Designing a small binder for a Corynebacterium peptide deformylase

A pocket that mixes greasy and charged groups poses an awkward chemical problem: a binder has to cover the nonpolar surface without leaving polar atoms buried and unpaired. The target here was such a case, a peptide deformylase from an unclassified Corynebacterium, and the binder was a helical miniprotein of 75 residues. All structures and outcomes below came from computer prediction, with no experimental check.

Target sequence: MTIRPIVIYGDPVLHTPTEPVTEDISELIADMYETMDAANGVGLAANQVGVNKRVFVYNCPDDDGVMHRGCVVNPTLEVSEEQEEEEEGCLSVPGEAWPTWRAHRVTLRGYDEHGAPIELEATGFLARCFQHEVGHLDGYVYTDVLVGKFKRQAKRVLRNHTWGKTWMPGVDPDPFGWD

Starting binder: SEDDEEAERFLEEAVRELRRLWRRVKGLSKRERHRAANEFERRTVRRIRREFTGEARRDAIHRFKAAVVIQFFRL

Backbone model:
């Protein structure tokens, strides 16, 4: 198991829809869990570590504070019409967070690392996490879905940033400016 | 305005308190860190809602919640 460099905004891999997984990726999944945990993240998509494969991992609380941990291969989402706006940040957009509209409820489908089918319902923050990660796998960064003044602020920050190309959790200084 | 200046001072202190919270909890489990962050966020947002109105309130809530997300709830 190895921590992998997290790709920072600007790399084409973050804007390229991911390819479906058709092979054994157990080593990648193990590395993604370790990388997410070292980054103090609640989710991580494979293209955020430079790998164009349709898989993400999560370790994320629901709104009742219960922790949910797993991986989803070849995910699809159904989303509710009810939406909510909450602050959202991203491991690939260091030190920033903006109010972001997401569906309140989702149904997530896909497969676990062993090929067994998954169907999960989530609401609130866990639903936000799933939408964020599947968004990455579709080639989007959450700043793409911002509206109004927050979209303009994010465009300015993204155009003018001086971040590096990657950061290595636990090795590089934390680019979010905290311990 | 005076309301804006008071909200800014409040926010600066609230963020300092958030940094102190992180130092106390960073060695605990993720569940415990998230619970502590959510409790502090709820209390701080209630204080902002009691003490400020209008744009000063909205801006303070947004900026405080952003700080919480950046430290505790990275997606």
């Amino acid at each position: 198991m190895t921590i992998r460099p997290i790709v920072i905004y600007g790399d084409p891999v973050l804007h390229t829809p991911t390819e479906p997984v058709t092979e054994d990726i157990s080593e990648l999944i193990a590395d993604m869990y370790e990388t997410m945990d070292a980054a103090n993240g609640v989710g991580l998509a494979a293209n955020q570590v430079g790998v164009n494969k349709r898989v993400f991992v999560y370790n994320c609380p629901d709104d009742d504070g219960v922790m949910h941990r797993g991986c989803v291969v070849n995910p699809t989402l159904e989303v509710s019409e009810e939406q909510e706006e909450e602050e959202e940040g991203c491991l690939s957009v260091p030190g920033e967070a903006w109010p972001t509209w997401r569906a309140h409820r989702v149904t997530l489908r896909g497969y676990d690392e062993h090929g067994a089918p998954i169907e999960l319902e989530a609401t609130g923050f866990l639903a936000r996490c799933f939408q964020h990660e599947v968004g990455h796998l579709d080639g989007y960064v959450y700043t793409d879905v911002l509206v109004g003044k927050f979209k303009r602020q994010a465009k300015r920050v993204l155009r003018n940033h001086t971040w590096g190309k990657t950061w290595m959790p636990g090795v590089d200084p934390d680019p979010f400016g905290w311990d | 305005s005076e309301d804006d200046e008071e909200a800014e001072r409040f926010l600066e202190e609230a963020v300092r308190e958030l940094r102190r919270l992180w130092r106390r909890v960073k060695g605990l489990s993720k569940r415990e860190r998230h619970r502590a962050a959510n409790e502090f966020e709820r209390r701080t947002v209630r204080r902002i809602r009691r003490e400020f109105t209008g744009e000063a309130r909205r801006d303070a809530i947004h900026r405080f919640k952003a700080a919480v997300v950046i430290q505790f709830f990275r997606l």

In the starting model, the binder's third helix lay along the target and ended in a short tail, F73, R74 and L75, that reached into the pocket. Each step mutated the best design so far, called the parent sequence, and was judged against it.

The first step was R74Q. The binder's arginine had formed a salt bridge with target D174, hydrogen bonded to the backbone of A39 and V42, and rested against N40, L91 and F176. Predicted binding was far weaker. The binder took a different pose, with the glutamine against target G89, C90 and L91. A shorter, neutral side chain probably could not span the arginine's polar partners.

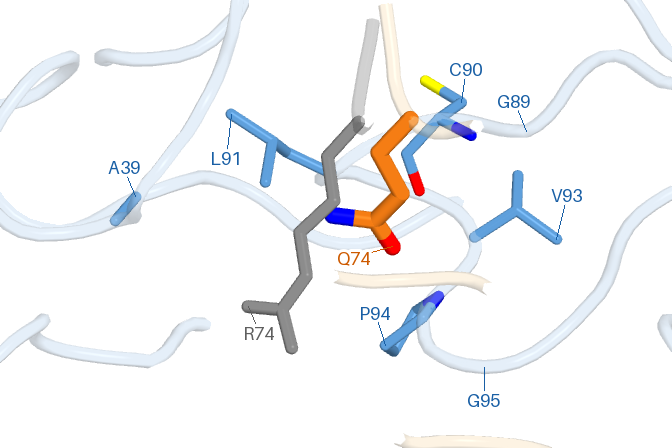
R74Q near target A39, G89, C90 and L91, with the old side chain gray, the new one orange and target residues blue. In every panel, a dashed line is a polar contact in that particular model; the text counts only contacts that most of the models share.

Next came R31F+A66Y+I70V. Binder R31 had touched target M67, A66 had grazed E87 and A97, and I70 had covered G95, E96, A97 and F176. The variant was predicted to bind much worse. It had no reliable pose, and the loss could not be assigned to one mutation from this step alone.

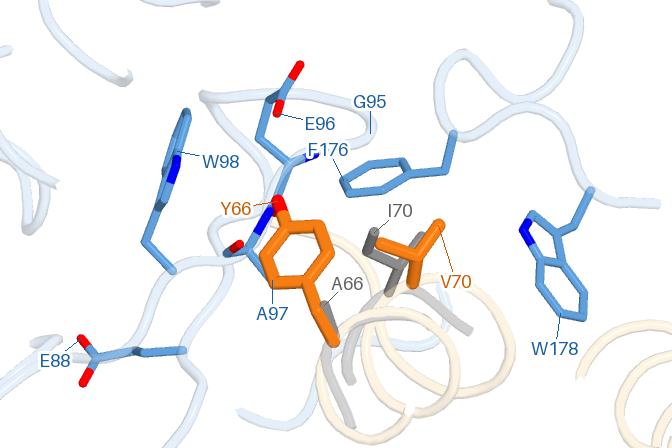
A66Y and I70V laid onto the parent's pose, near target G95, E96, A97 and F176.

L75R changed the terminal leucine, which had nestled among target V42, E88, F125, R128, C129 and H132, its backbone hydrogen bonded to G89. This was predicted to be very harmful. The model could not place the binder with confidence, plausibly because a long, positive side chain suited a largely nonpolar recess beside R128 poorly.

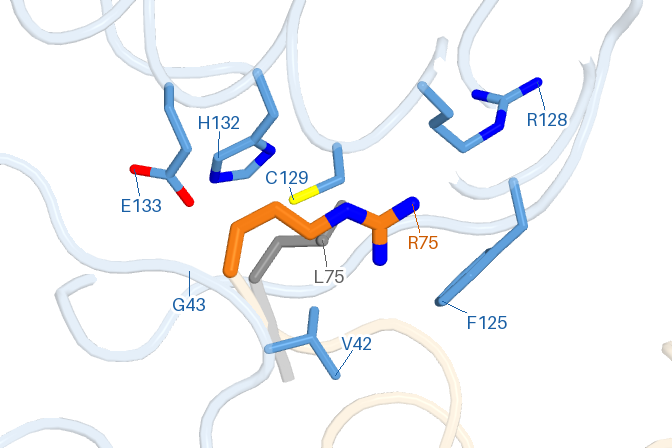
L75R among target V42, F125, R128, C129 and H132.

R74V put a small hydrophobic residue in place of the arginine that linked target A39 and D174. Predicted binding fell sharply. As with glutamine, the pose changed and the new residue lay against target G89, C90 and L91, suggesting that the arginine's reach and charge helped hold the tail in position.

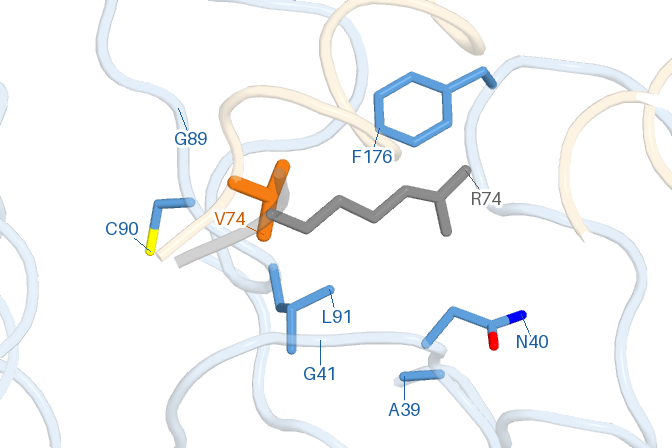
R74V near target A39, N40, G89, C90 and L91.

A67V enlarged an alanine on the third helix that had only brushed target W178. The design was predicted to bind better, and it became the parent sequence. The valine sat against the tryptophan, where its two extra carbons probably filled spare room beside the ring.

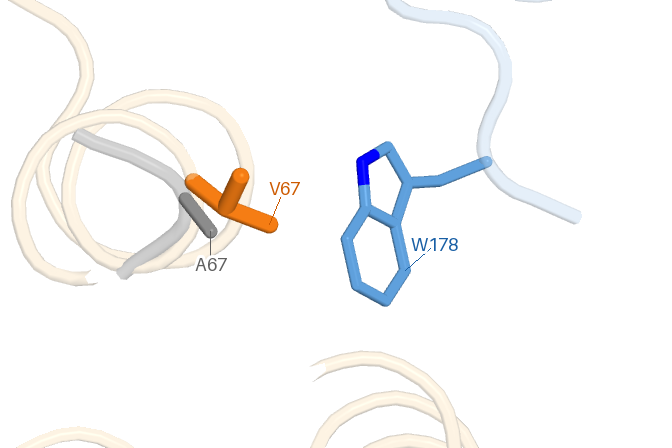
A67V beside target W178.

The neighboring alanine, now resting on target A97, was then mutated alone in A66Y. Predicted binding was much weaker. No dependable pose emerged, likely because the helix ran too close to the target here to admit an aromatic ring. This mutation could also have been enough to account for the earlier triple's result.

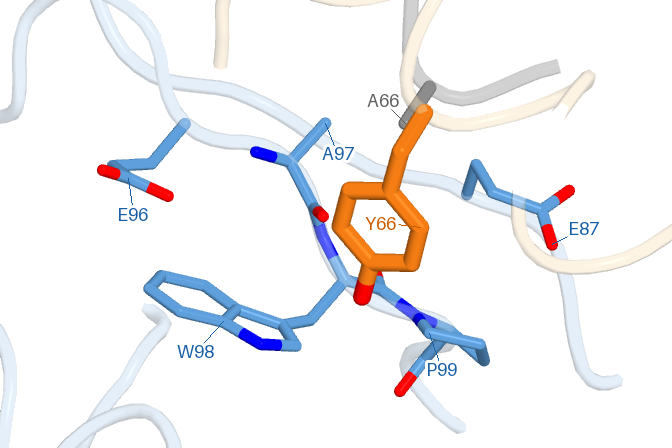
A66Y laid onto the parent's pose, near target E87, A97 and P99.

R35K exchanged one positive residue for another on the second helix, where the arginine had no lasting contact with the target. It was predicted to be harmless but no help, so it was not kept. The lysine also found no steady partner.

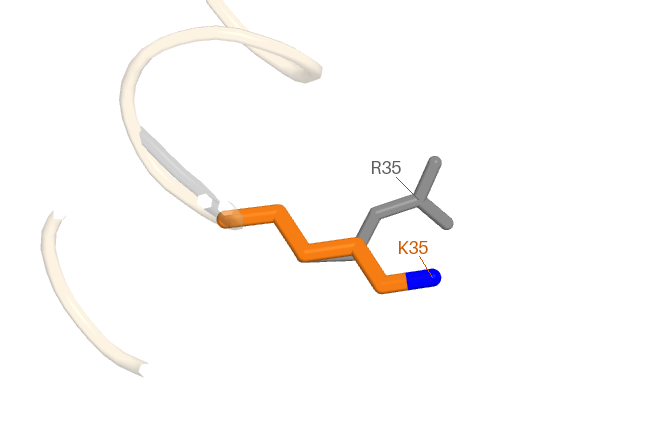
R35K, with no target residue near enough to be drawn.

R19I replaced an arginine on the first helix that had leaned on target W178. The binder was predicted to bind far worse. Its placement became uncertain, so contacts offered no explanation, though a short, branched side chain may be unable to lie along the ring as arginine can.

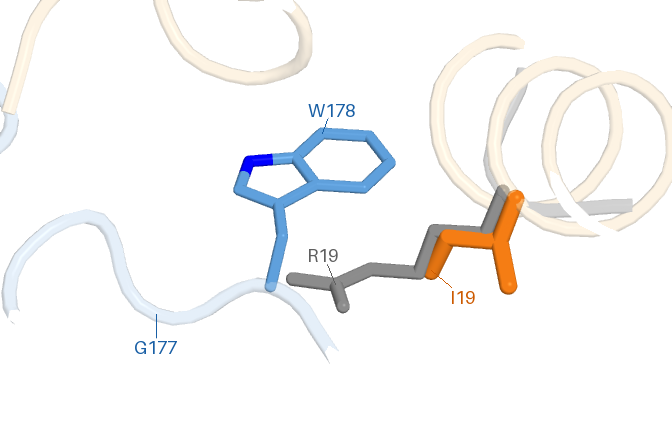
R19I laid onto the parent's pose, near target G177 and W178.

In R19V+H34Y+L75H, the old residues had touched target W178, P61 and the leucine's recess, respectively. Together the mutations were predicted to be very harmful. The valine still met W178, the tyrosine reached target P61 and G65, and binder R33 gained a hydrogen bond to target N40. The histidine stayed in the recess but lost E88 and R128. A polar ring may have fitted poorly there, although its effect was not isolated.

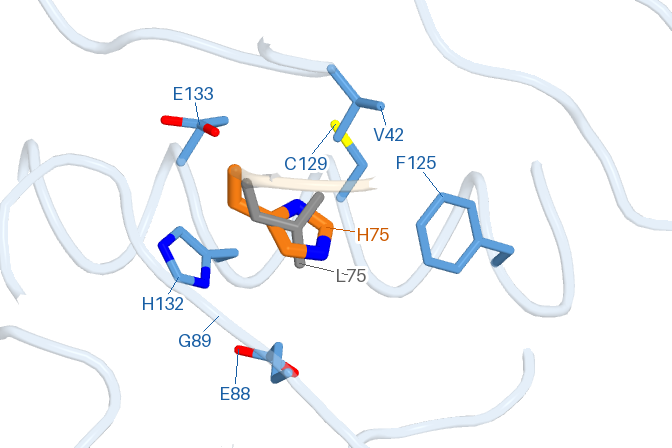
L75H among target V42, G89, F125, C129 and H132.

H62K+Q71F+L75E followed. Binder H62 had lain against target P99 and F150, Q71 had hydrogen bonded to W178, and L75 had filled its recess. Predicted binding was far weaker, with no trustworthy pose. Burying a carboxylate and removing the glutamine's hydrogen bond were both possible causes.

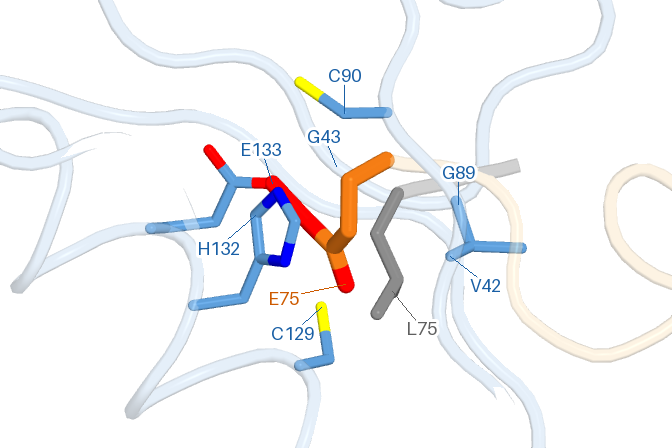
L75E near target V42, C90, C129, H132 and E133.

K65V+F73Y+R74Y altered a lysine paired with target E86, a phenylalanine resting on P61 and F125, and the arginine paired with D174. This design was predicted to bind much worse, and the model settled on no clear arrangement. Losing R74 might have sufficed, given the single mutations there, so little could be learned about the other two.

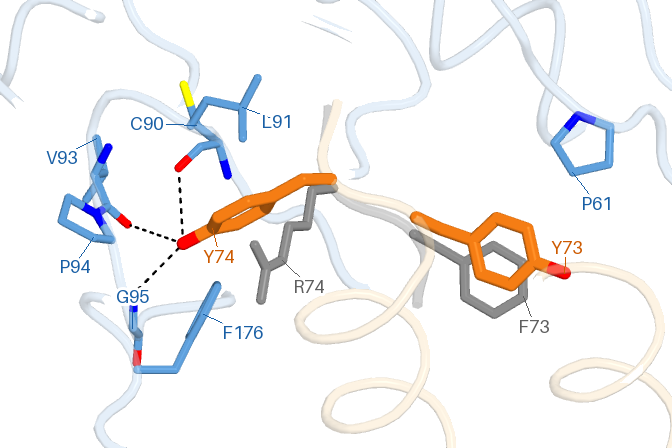
R74Y and F73Y near target P61, C90, L91 and F176.

The next step was R31E+H62R+I70V, at residues that had touched target M67, the P99 and F150 pair, and the patch from G95 to A97 with F176. Predicted binding was stronger, and this became the parent sequence. Binder R62 kept the histidine's contacts and added a salt bridge to target E87. E31 still touched M67, while V70 held G95, E96 and F176 but let go of A97. The new charge pair was an appealing explanation, but none of the three mutations was tested alone.

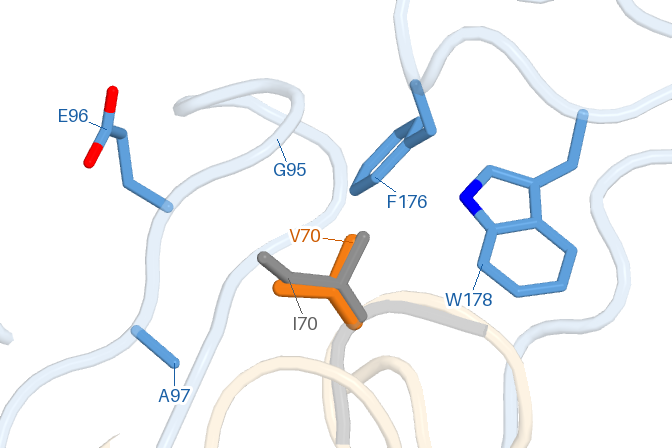
I70V near target G95, E96, A97 and F176.

R43E reversed a charge on the second helix, at a position without steady target contacts. Predicted binding was essentially unchanged, and the parent sequence stayed. The glutamate made no regular contact either, which probably explained the indifference.

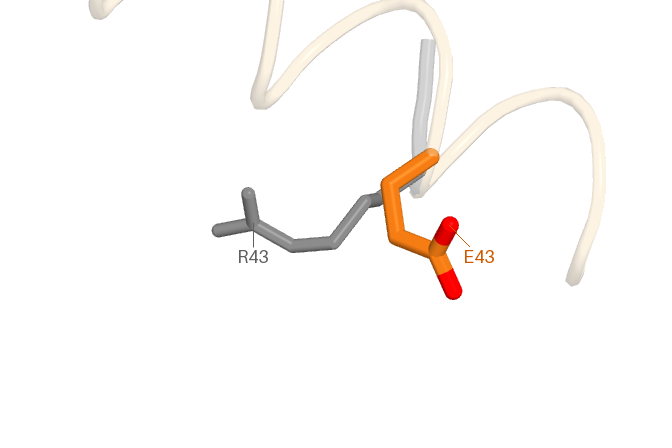
R43E, with no target residue within drawing range.

R19W returned to the arginine beside target W178, which in this parent also hydrogen bonded to the backbone of G177. It was predicted to bind worse. The new tryptophan kept the W178 contact but lacked the hydrogen bond. Taken with isoleucine, this suggested that hydrophobic bulk could not stand in for a long, flexible, positive side chain.

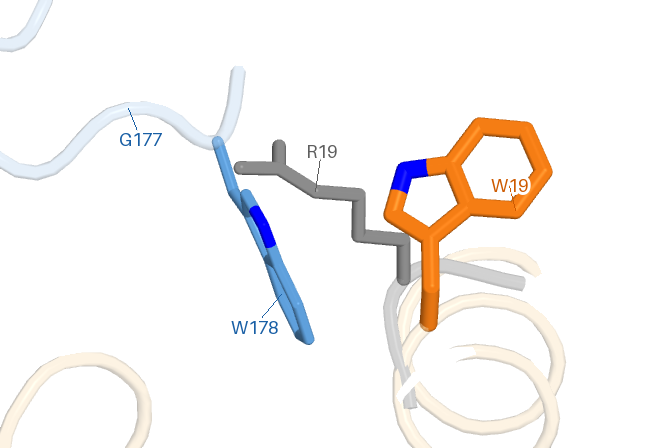
R19W beside target G177 and W178.

L75M offered methionine to the recess that leucine had occupied between target V42, F125 and H132. It was predicted to be harmless, with no clear gain, and was not carried forward. Methionine touched the same residues and made a backbone hydrogen bond to G89, while binder R19 lost its bond to G177 and R62 came near the like charge of target K149. Similar size and greasiness probably made it an acceptable substitute.

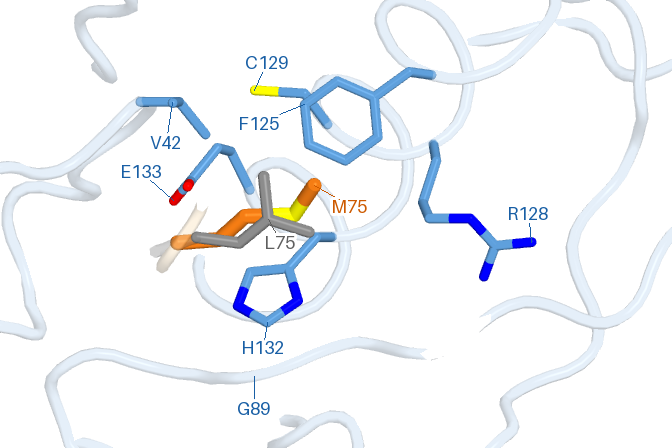
L75M among target V42, F125, R128, C129 and H132.

In E31Q+K65Y+V69T, binder E31 had touched target M67, K65 had by now only skimmed E87, and V69 had sat on E87 and E88. Predicted binding weakened greatly. The pose shifted, bringing the tyrosine to target P61, G65 and F125 and the threonine to F125, while the glutamine had no steady partner. Binder L18 and R19 left W178, and new polar contacts from R33 and H34 apparently did not compensate.

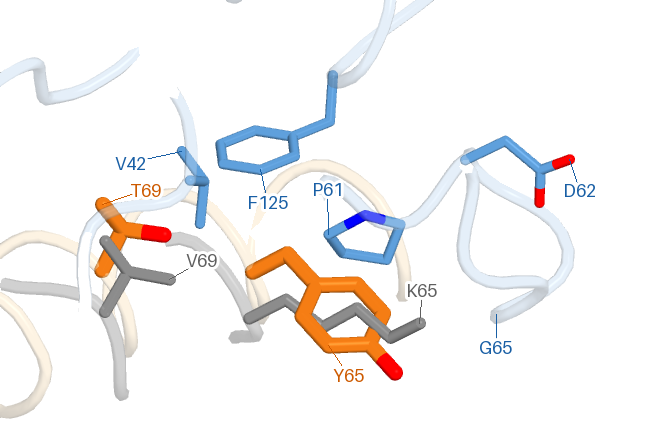
K65Y and V69T near target P61, G65 and F125, with the old binder laid onto the new pose.

W22Y+F73T+R74Q changed a tryptophan touching target W178, the phenylalanine on P61 and F125, and the arginine bridging to D174. The combination was predicted to be very harmful and gave no convincing pose. R74Q alone had already been costly, leaving the other mutations' effects unknown.

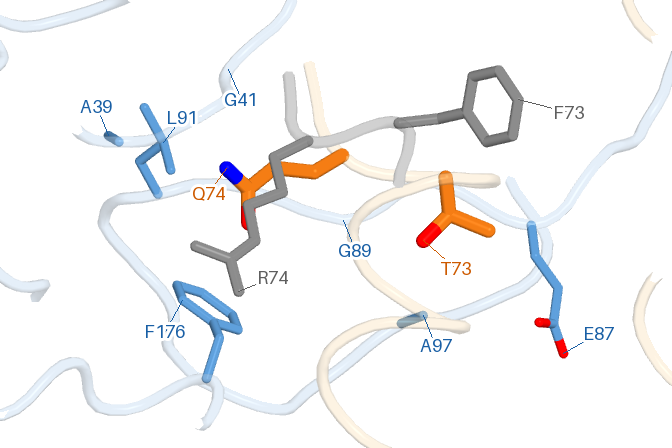
R74Q and F73T near target A39, G41, L91 and F176.

The best design overall was A67V+R31E+H62R+I70V, which was predicted to bind better than the start and had a confidently modelled interface.

Final binder: SEDDEEAERFLEEAVRELRRLWRRVKGLSKEERHRAANEFERRTVRRIRREFTGEARRDAIRRFKAVVVVQFFRL

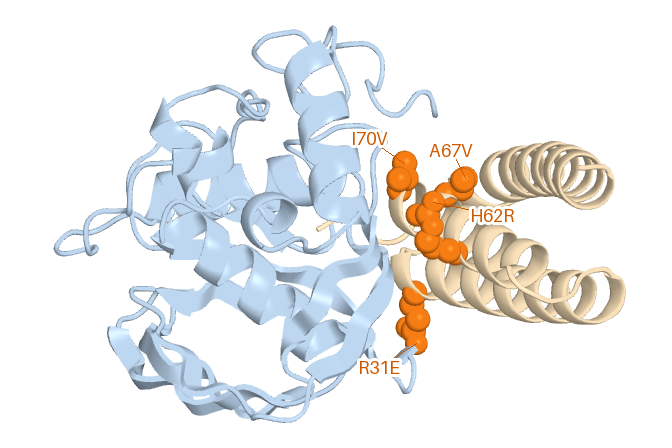
The final complex, with the target pale blue, the binder pale orange and the side chains that differ from the start as orange spheres.

The predictions favored a binder anchored by its tail, with arginine at 74 to reach target A39 and D174, and leucine or methionine at 75 for the recess around V42, F125 and H132. Neighboring F73 covered target P61 and F125, though it was never changed alone. Target W178 was a second focus, surrounded by binder L18, R19, W22, V67 and Q71, with arginine preferred at 19 and valine over alanine at 67. Arginine at 62, facing target E87, was favored as part of a set with E31 and V70. Positions 35 and 43 tolerated the changes tried. The predictions argued against replacing R74, putting charged or polar residues at 75, swapping R19 for a hydrophobic residue, or crowding position 66 with a large ring.